The binder covers a patch of the target where hydrophobic side chains from strands, a short helix and a loop lie beside a polar, positively charged rim. The target is a Chloroflexota protein annotated as containing a putative pyridoxamine 5'-phosphate oxidase domain, and the binder is a helical miniprotein of 90 residues. All structures and binding effects described here come from computation, not experiment.

Target sequence: MTTSALSVEALEQIARRVLAGEQFGVLATAVGGHLHTATILFAETQEWELVHVIRPATLKAQMSAASPRVAFQVDNRSAVAADRTAFTRLSFEGTLRRVPRDHPDWQRYHDVFAAKFPFGATLLRSPEVDIYVLTPERVRIAVGAHPPMDIAIPPPRPTDSPSSS

Starting binder: SAEENDEEIRRIMREILAVARELRRAKKAGDKERADDLEDQLTILIAELYDRVKASRDPELRRKVAALIDAFLKFLGGGSVDQVISVARS

Computed backbone of the complex, before any changes:
Amino acid sequence: MTTSALSVEALEQIARRVLAGEQFGVLATAVGGHLHTATILFAETQEWELVHVIRPATLKAQMSAASPRVAFQVDNRSAVAADRTAFTRLSFEGTLRRVPRDHPDWQRYHDVFAAKFPFGATLLRSPEVDIYVLTPERVRIAVGAHPPMDIAIPPPRPTDSPSSS
Amino acid sequence: SAEENDEEIRRIMREILAVARELRRAKKAGDKERADDLEDQLTILIAELYDRVKASRDPELRRKVAALIDAFLKFLGGGSVDQVISVARS
């Protein structure tokens, strides 16, 4: 047993375990000097994206449309309540975008969300909600009292680029 | 057990009622931030209810949960939160 620094692979495995075990986190949006936080569900992709189902009419959706740079926080506090050395926080910073129903990636994100939340398939039949995806620019992990460390983010998928056609 | 799961379903339904009443109050007050938050809380609770009802063997409880989920979906589509409250109470 070692108490030395965790490897990149070990940190990624811890992060994946936390994401898989948690259902919601805190979204932070900002427009100018106005800040807003909301507790919402998330489903993670293998590319460290976060998939959300949000009504476009909500304040958080409107703020992200005006200023798409957002932050999202996930932690395992309830799962490890008595053991602060296992308390893990994940901080995402990136761009939140709406994924329209005719977007080529819509079905993939729908399936990611519905796999984690079976109700999600029923919810997404409503035209009043849309899929929103946080594309990360930075993901940080903090385990116990250790300093936060960055998780390496893979390059964007080819379909993340805007299409001219 | 099935009995313990049914009791948890009933507890969640009581919590949905409480949250829906607070949501109605927030909407009447024009408190958009609070209303959005309480709607997110309802979504979390409904998602859990949806999963749990699959294991219920109580037909009346299953029908009530189905009605509550339907009322919630109609509310999201522009309907009144009063329908959610009415179903959760009954």

The binder's second helix runs across the patch. Its Glu39 and Asp40 form salt bridges with the target's Arg55 and Lys60, and its Ile44 rests on the target's Phe24 and Leu41. Further along, the second and third helices gather around the target's Phe119. Each design changes the baseline, the best binder found up to that point.

The binder bearing D40Y is predicted to stick to the target less well than the baseline. Tyrosine keeps contact with the target's Ile40 and gains a hydrogen bond to the backbone of Leu41, but gives up the salt bridge to Lys60. The binder's Leu73 also leaves the target's Phe119. The new bond apparently does not repay these losses, and Asp40 stays.

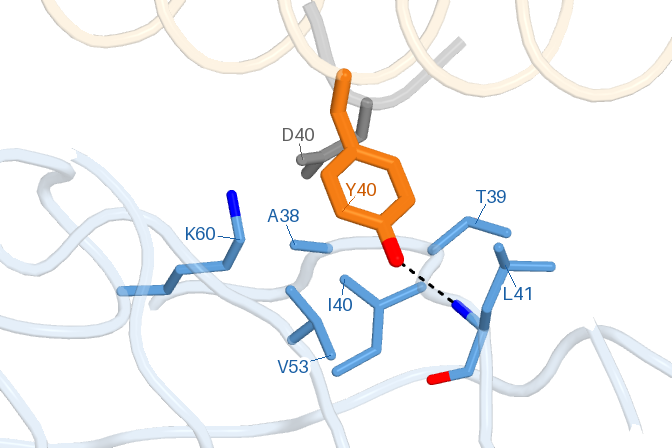
D40Y near the target's Ile40, Leu41 and Lys60, with the old side chain in gray, the new one in orange and target residues in blue. Only one of the repeated predictions is pictured each time, with dashes for its possible hydrogen bonds; the text follows the consensus of the predictions, so the two can differ.

Carrying K54P, the binder probably binds no differently from the baseline. Lys54 only grazes the target's Pro118, and proline makes no lasting contact. Proline often disturbs a helix, but no cost shows at this peripheral position. The change is not kept.

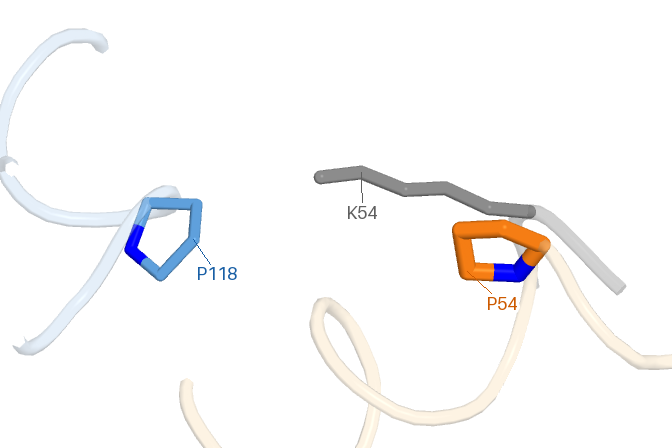
K54P beside the target's Pro118.

Y50E likely makes the binder much looser than the baseline. Tyr50 lies against the target's Pro118 and Phe119. Glutamate still touches Phe119 and hydrogen-bonds to its backbone, but loses Pro118, while the binder's Ile44 loses the target's Leu41. In this setting, removing the ring may leave the hydrophobic surface poorly covered. The baseline keeps Tyr50.

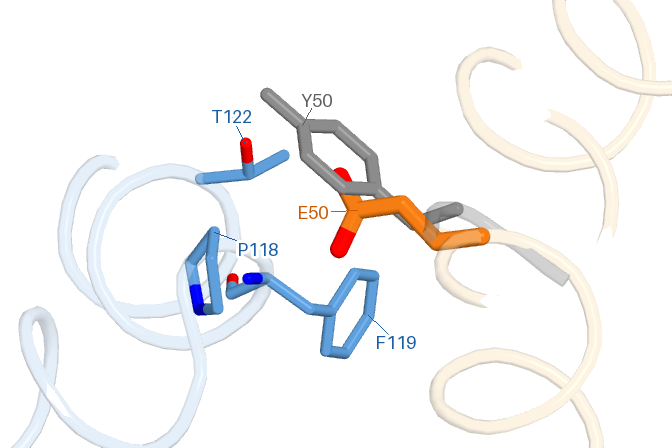
Y50E with the target's Pro118, Phe119 and Thr122.

With K32S, the binder is expected to hold the target about as well as the baseline does. Lys32 hydrogen-bonds to the backbone of the target's Ala57 and leans on Leu59, and serine retains neither contact. These interactions at the rim seem to contribute little. The change is set aside.

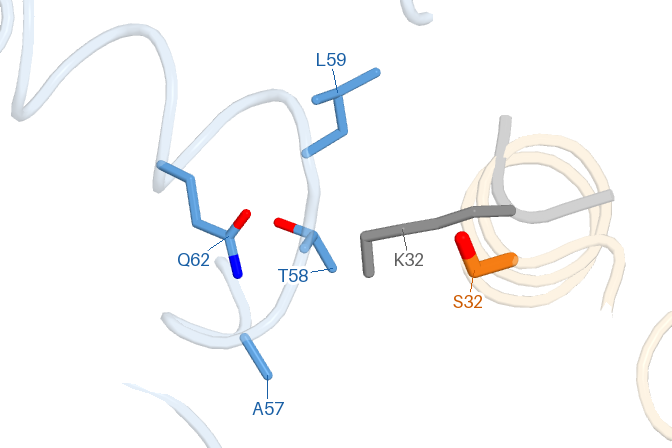
K32S near the target's Ala57, Thr58 and Leu59.

Carrying L76M, the design is probably a stronger binder than the baseline. Leu76, on the third helix, only brushes the target's Arg55, Leu123 and Glu128. Methionine settles against Leu123, and a backbone hydrogen bond forms with the target's Ser126. The binder's Thr43 and Ala47 gain hydrophobic contacts, although its Glu33 and Asp36 lose some hold on the rim. The longer, more flexible side chain plausibly lets the helices seat better, and this design becomes the baseline.

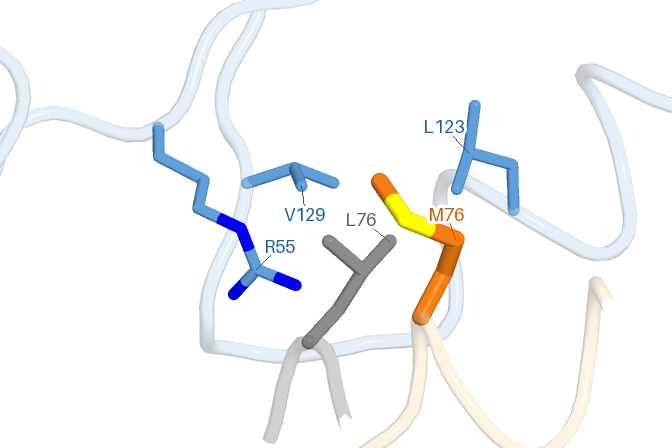
L76M among the target's Arg55, Leu123 and Val129.

D51A likely loosens binding relative to the baseline. Asp51 hydrogen-bonds to the target's Gln23 in this baseline, whereas alanine has no polar group and makes no persistent contact. The binder's Glu33 and Asp36 recover contacts with the target's Leu59, but these evidently do not compensate. Asp51 is retained.

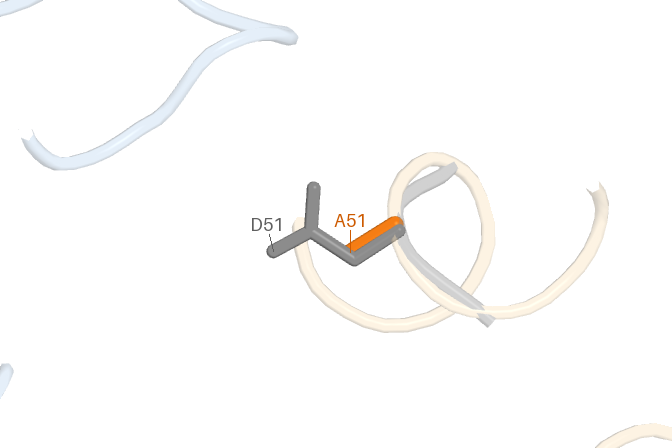
D51A, with the old binder laid onto the new pose and no target residue near enough to draw.

The binder bearing D36E is predicted to stick better than the baseline. Asp36 touches only the target's Thr58. Glutamate, one methylene longer, also lies against Leu59, accepts hydrogen bonds from the backbone of Leu59 and Lys60, and forms a salt bridge with Lys60. The extra reach appears to bring the same charge to a place where both backbone and side chain can receive it. D36E joins L76M in the baseline.

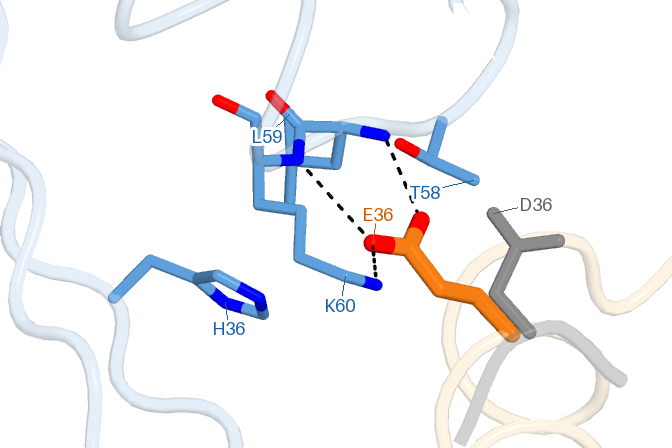
D36E beside the target's Thr58, Leu59 and Lys60.

Carrying E36R, the design is probably a far weaker binder than the baseline. The modelled complex has no reliable arrangement, so arginine's contacts cannot be read. It is reasonable to infer that a positive group can neither accept the backbone hydrogen bonds that glutamate does nor sit comfortably beside the target's Lys60. Glu36 stays.

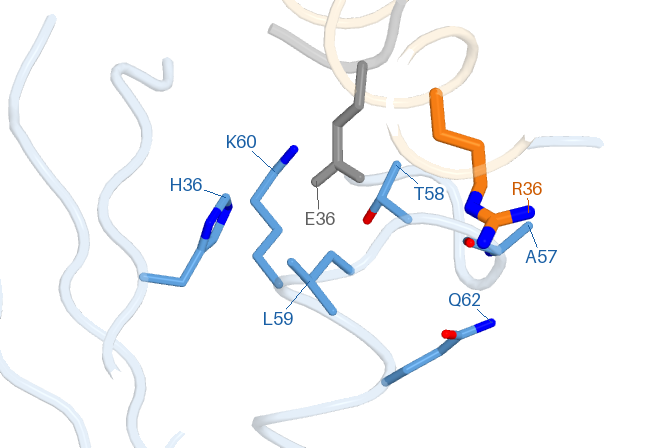
E36R with the target's His36, Thr58, Leu59 and Lys60.

E48N likely makes the binder neither tighter nor looser than the baseline. Both glutamate and asparagine merely skim the target's Gln23, so the charge and length given up seem to matter little. The baseline is unchanged.

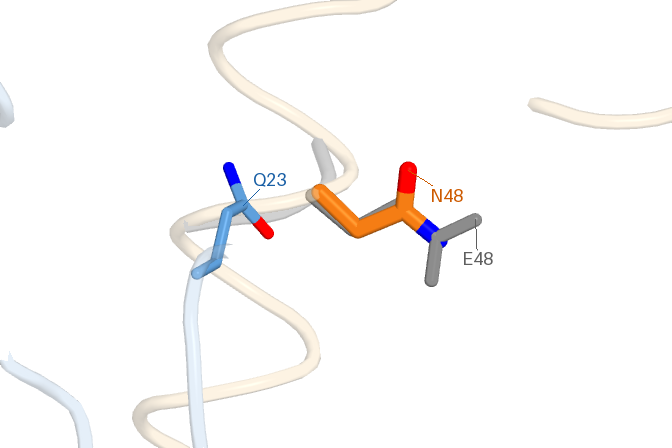
E48N near the target's Gln23.

The binder bearing Y50E/F72Y is expected to grip the target better than the baseline. This time Glu50 preserves tyrosine's contacts with both Pro118 and Phe119 of the target while adding the hydrogen bond to the Phe119 backbone. Tyr72 rests firmly against Phe119, which Phe72 only grazes in the baseline, and the binder's Ile46 closes in too.

Since Y50E alone fared badly, Tyr72 may supply aromatic cover that makes glutamate acceptable. However, F72Y is untested alone, and the baseline has meanwhile gained Met76 and Glu36, so neither change can take the credit. Both are carried forward.

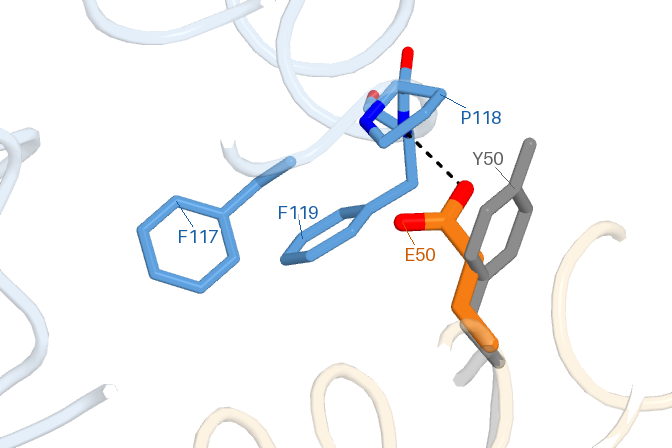
Y50E beside the target's Phe117, Pro118 and Phe119.

Carrying E39Y, the binder probably matches the baseline in strength. Tyrosine gives up glutamate's salt bridge with the target's Arg55 but still lies against that residue. A ring can pair well with arginine, which may offset the lost attraction between charges. Glu39 remains.

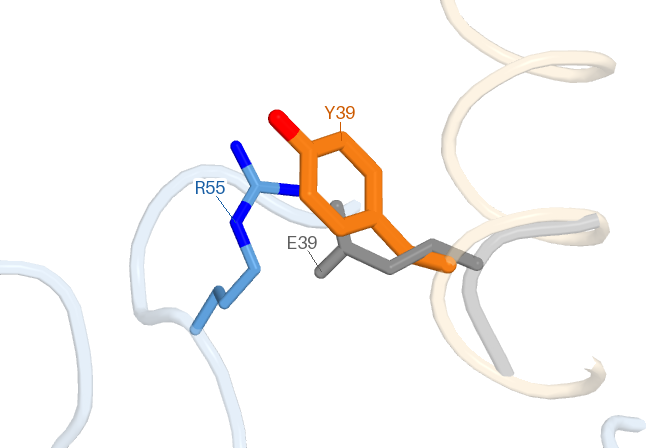
E39Y against the target's Arg55.

E36Q/E50W likely makes a looser binder than the baseline. Gln36 keeps the target's Thr58 and the hydrogen bond to the Leu59 backbone, but loses both the salt bridge and the backbone bond to Lys60. Trp50 covers the target's Pro118 and Phe119 without glutamate's hydrogen bond. Either loss could be responsible, and neither change is kept.

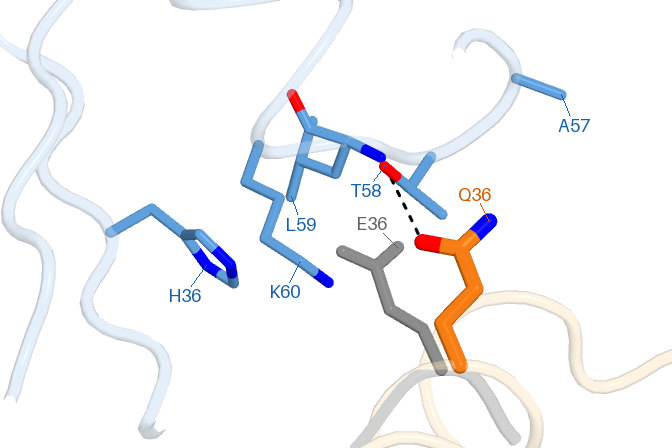
E36Q near the target's Thr58, Leu59 and Lys60.

The binder bearing E50Q is predicted to stick as well as the baseline. Glutamine reproduces glutamate's contacts with the target's Pro118 and Phe119, including the backbone hydrogen bond. In this setting, shape and the ability to accept that bond appear to matter more than charge. The baseline keeps Glu50.

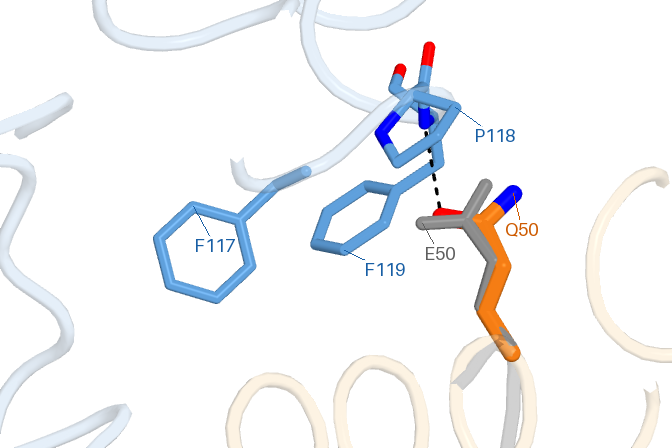
E50Q with the target's Phe117, Pro118 and Phe119.

Carrying D40Y/A47T, the design is probably a much weaker binder than the baseline, and its placement on the target becomes uncertain. Tyrosine removes the charge that pairs with the target's Lys60, while threonine puts a branched side chain where Ala47 fits among the target's Leu41, Phe117 and Phe119. Crowding may add to the penalty seen earlier for D40Y, but threonine's share is unknown. Both changes are dropped.

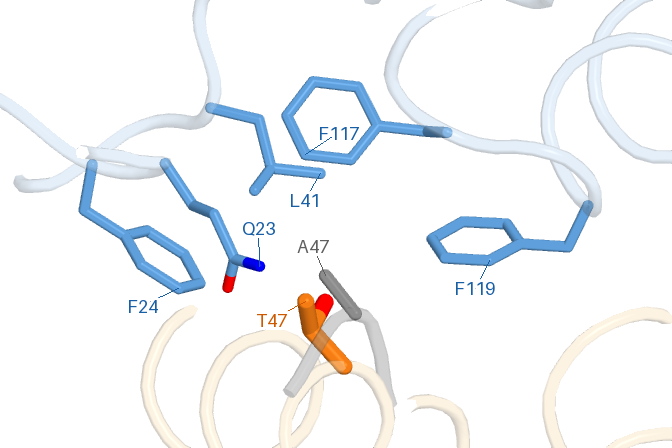
A47T among the target's Gln23, Leu41, Phe117 and Phe119.

F75L likely leaves binding about where the baseline has it. Phenylalanine and leucine each make only glancing contact with the target's Arg55, so the ring seems dispensable here. The change is not adopted.

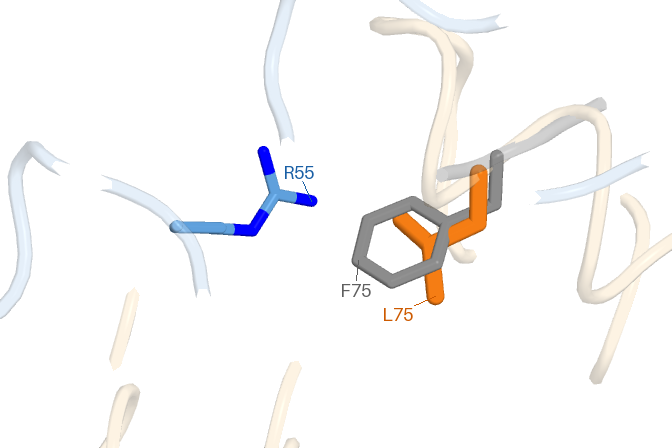
F75L near the target's Arg55.

The binder bearing I44Y/E50Y is expected to stick far less well than the baseline. Ile44 touches the target's Phe24 and Thr39. Tyr44 keeps Phe24, reaches Ile40 and Leu41, and hydrogen-bonds to the Thr39 backbone. Yet the binder's Thr43 and Ala47 lose the target's Leu41, Ala47 also loses Phe117, and Tyr50 lacks glutamate's backbone bond. The bulk at position 44 may prop the helix off the surface, though the two changes cannot be separated. Neither is kept.

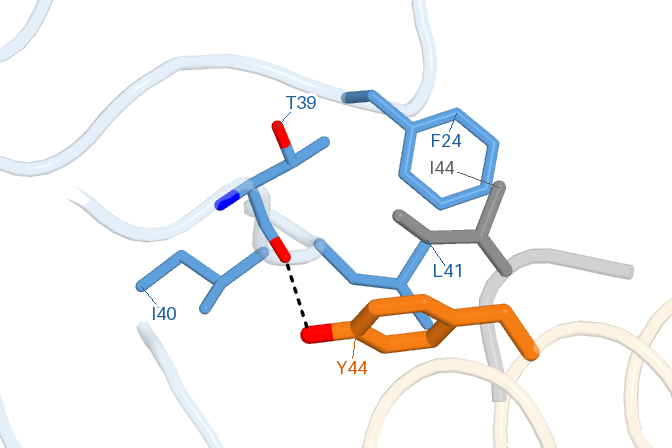
I44Y against the target's Phe24, Thr39, Ile40 and Leu41.

Carrying A47S, the binder is probably no stronger or weaker than the baseline. Serine preserves alanine's contacts with the target's Leu41, Phe117 and Phe119, although the backbone hydrogen bond to Gln23 disappears. The site seems to accommodate a small side chain even when it is polar. Ala47 stays.

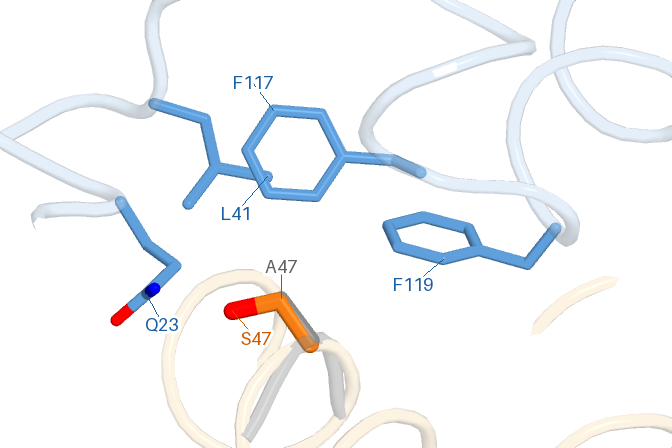
A47S among the target's Gln23, Leu41, Phe117 and Phe119.

The best design overall carries D36E/Y50E/F72Y/L76M. It is predicted to bind far better than the starting binder, and its interface is modelled with confidence.

Final binder: SAEENDEEIRRIMREILAVARELRRAKKAGDKERAEDLEDQLTILIAELEDRVKASRDPELRRKVAALIDAYLKFMGGGSVDQVISVARS

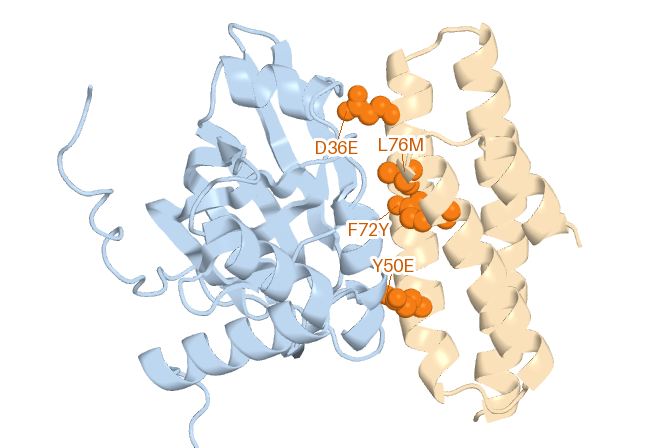
The final complex, with the target in pale blue, the binder in pale orange and the side chains that differ from the start as orange spheres.

Against this target, the predictions favor a close hydrophobic fit with an acidic anchor at the rim. The binder's Ile46, Ala47, Tyr72 and Leu73 surround the target's Phe119, and methionine suits position 76, against the target's Leu123. Alanine or serine fits at 47, with Thr43 and Ile44 lying on the target's strands. Position 50 takes glutamate or glutamine when Tyr72 and the other retained changes are present. At the rim, the predictions favor glutamate at 36 and aspartate at 40, both facing the target's Lys60, and they also favor keeping Asp51. Binder positions 32, 39, 48, 54 and 75 tolerate the replacements tried.

The predictions disfavor positive charge at 36, tyrosine at 40, and glutamate at 50 in the otherwise unchanged starting binder. Extra bulk at 44 or 47 also warrants caution, although that evidence comes only from paired changes.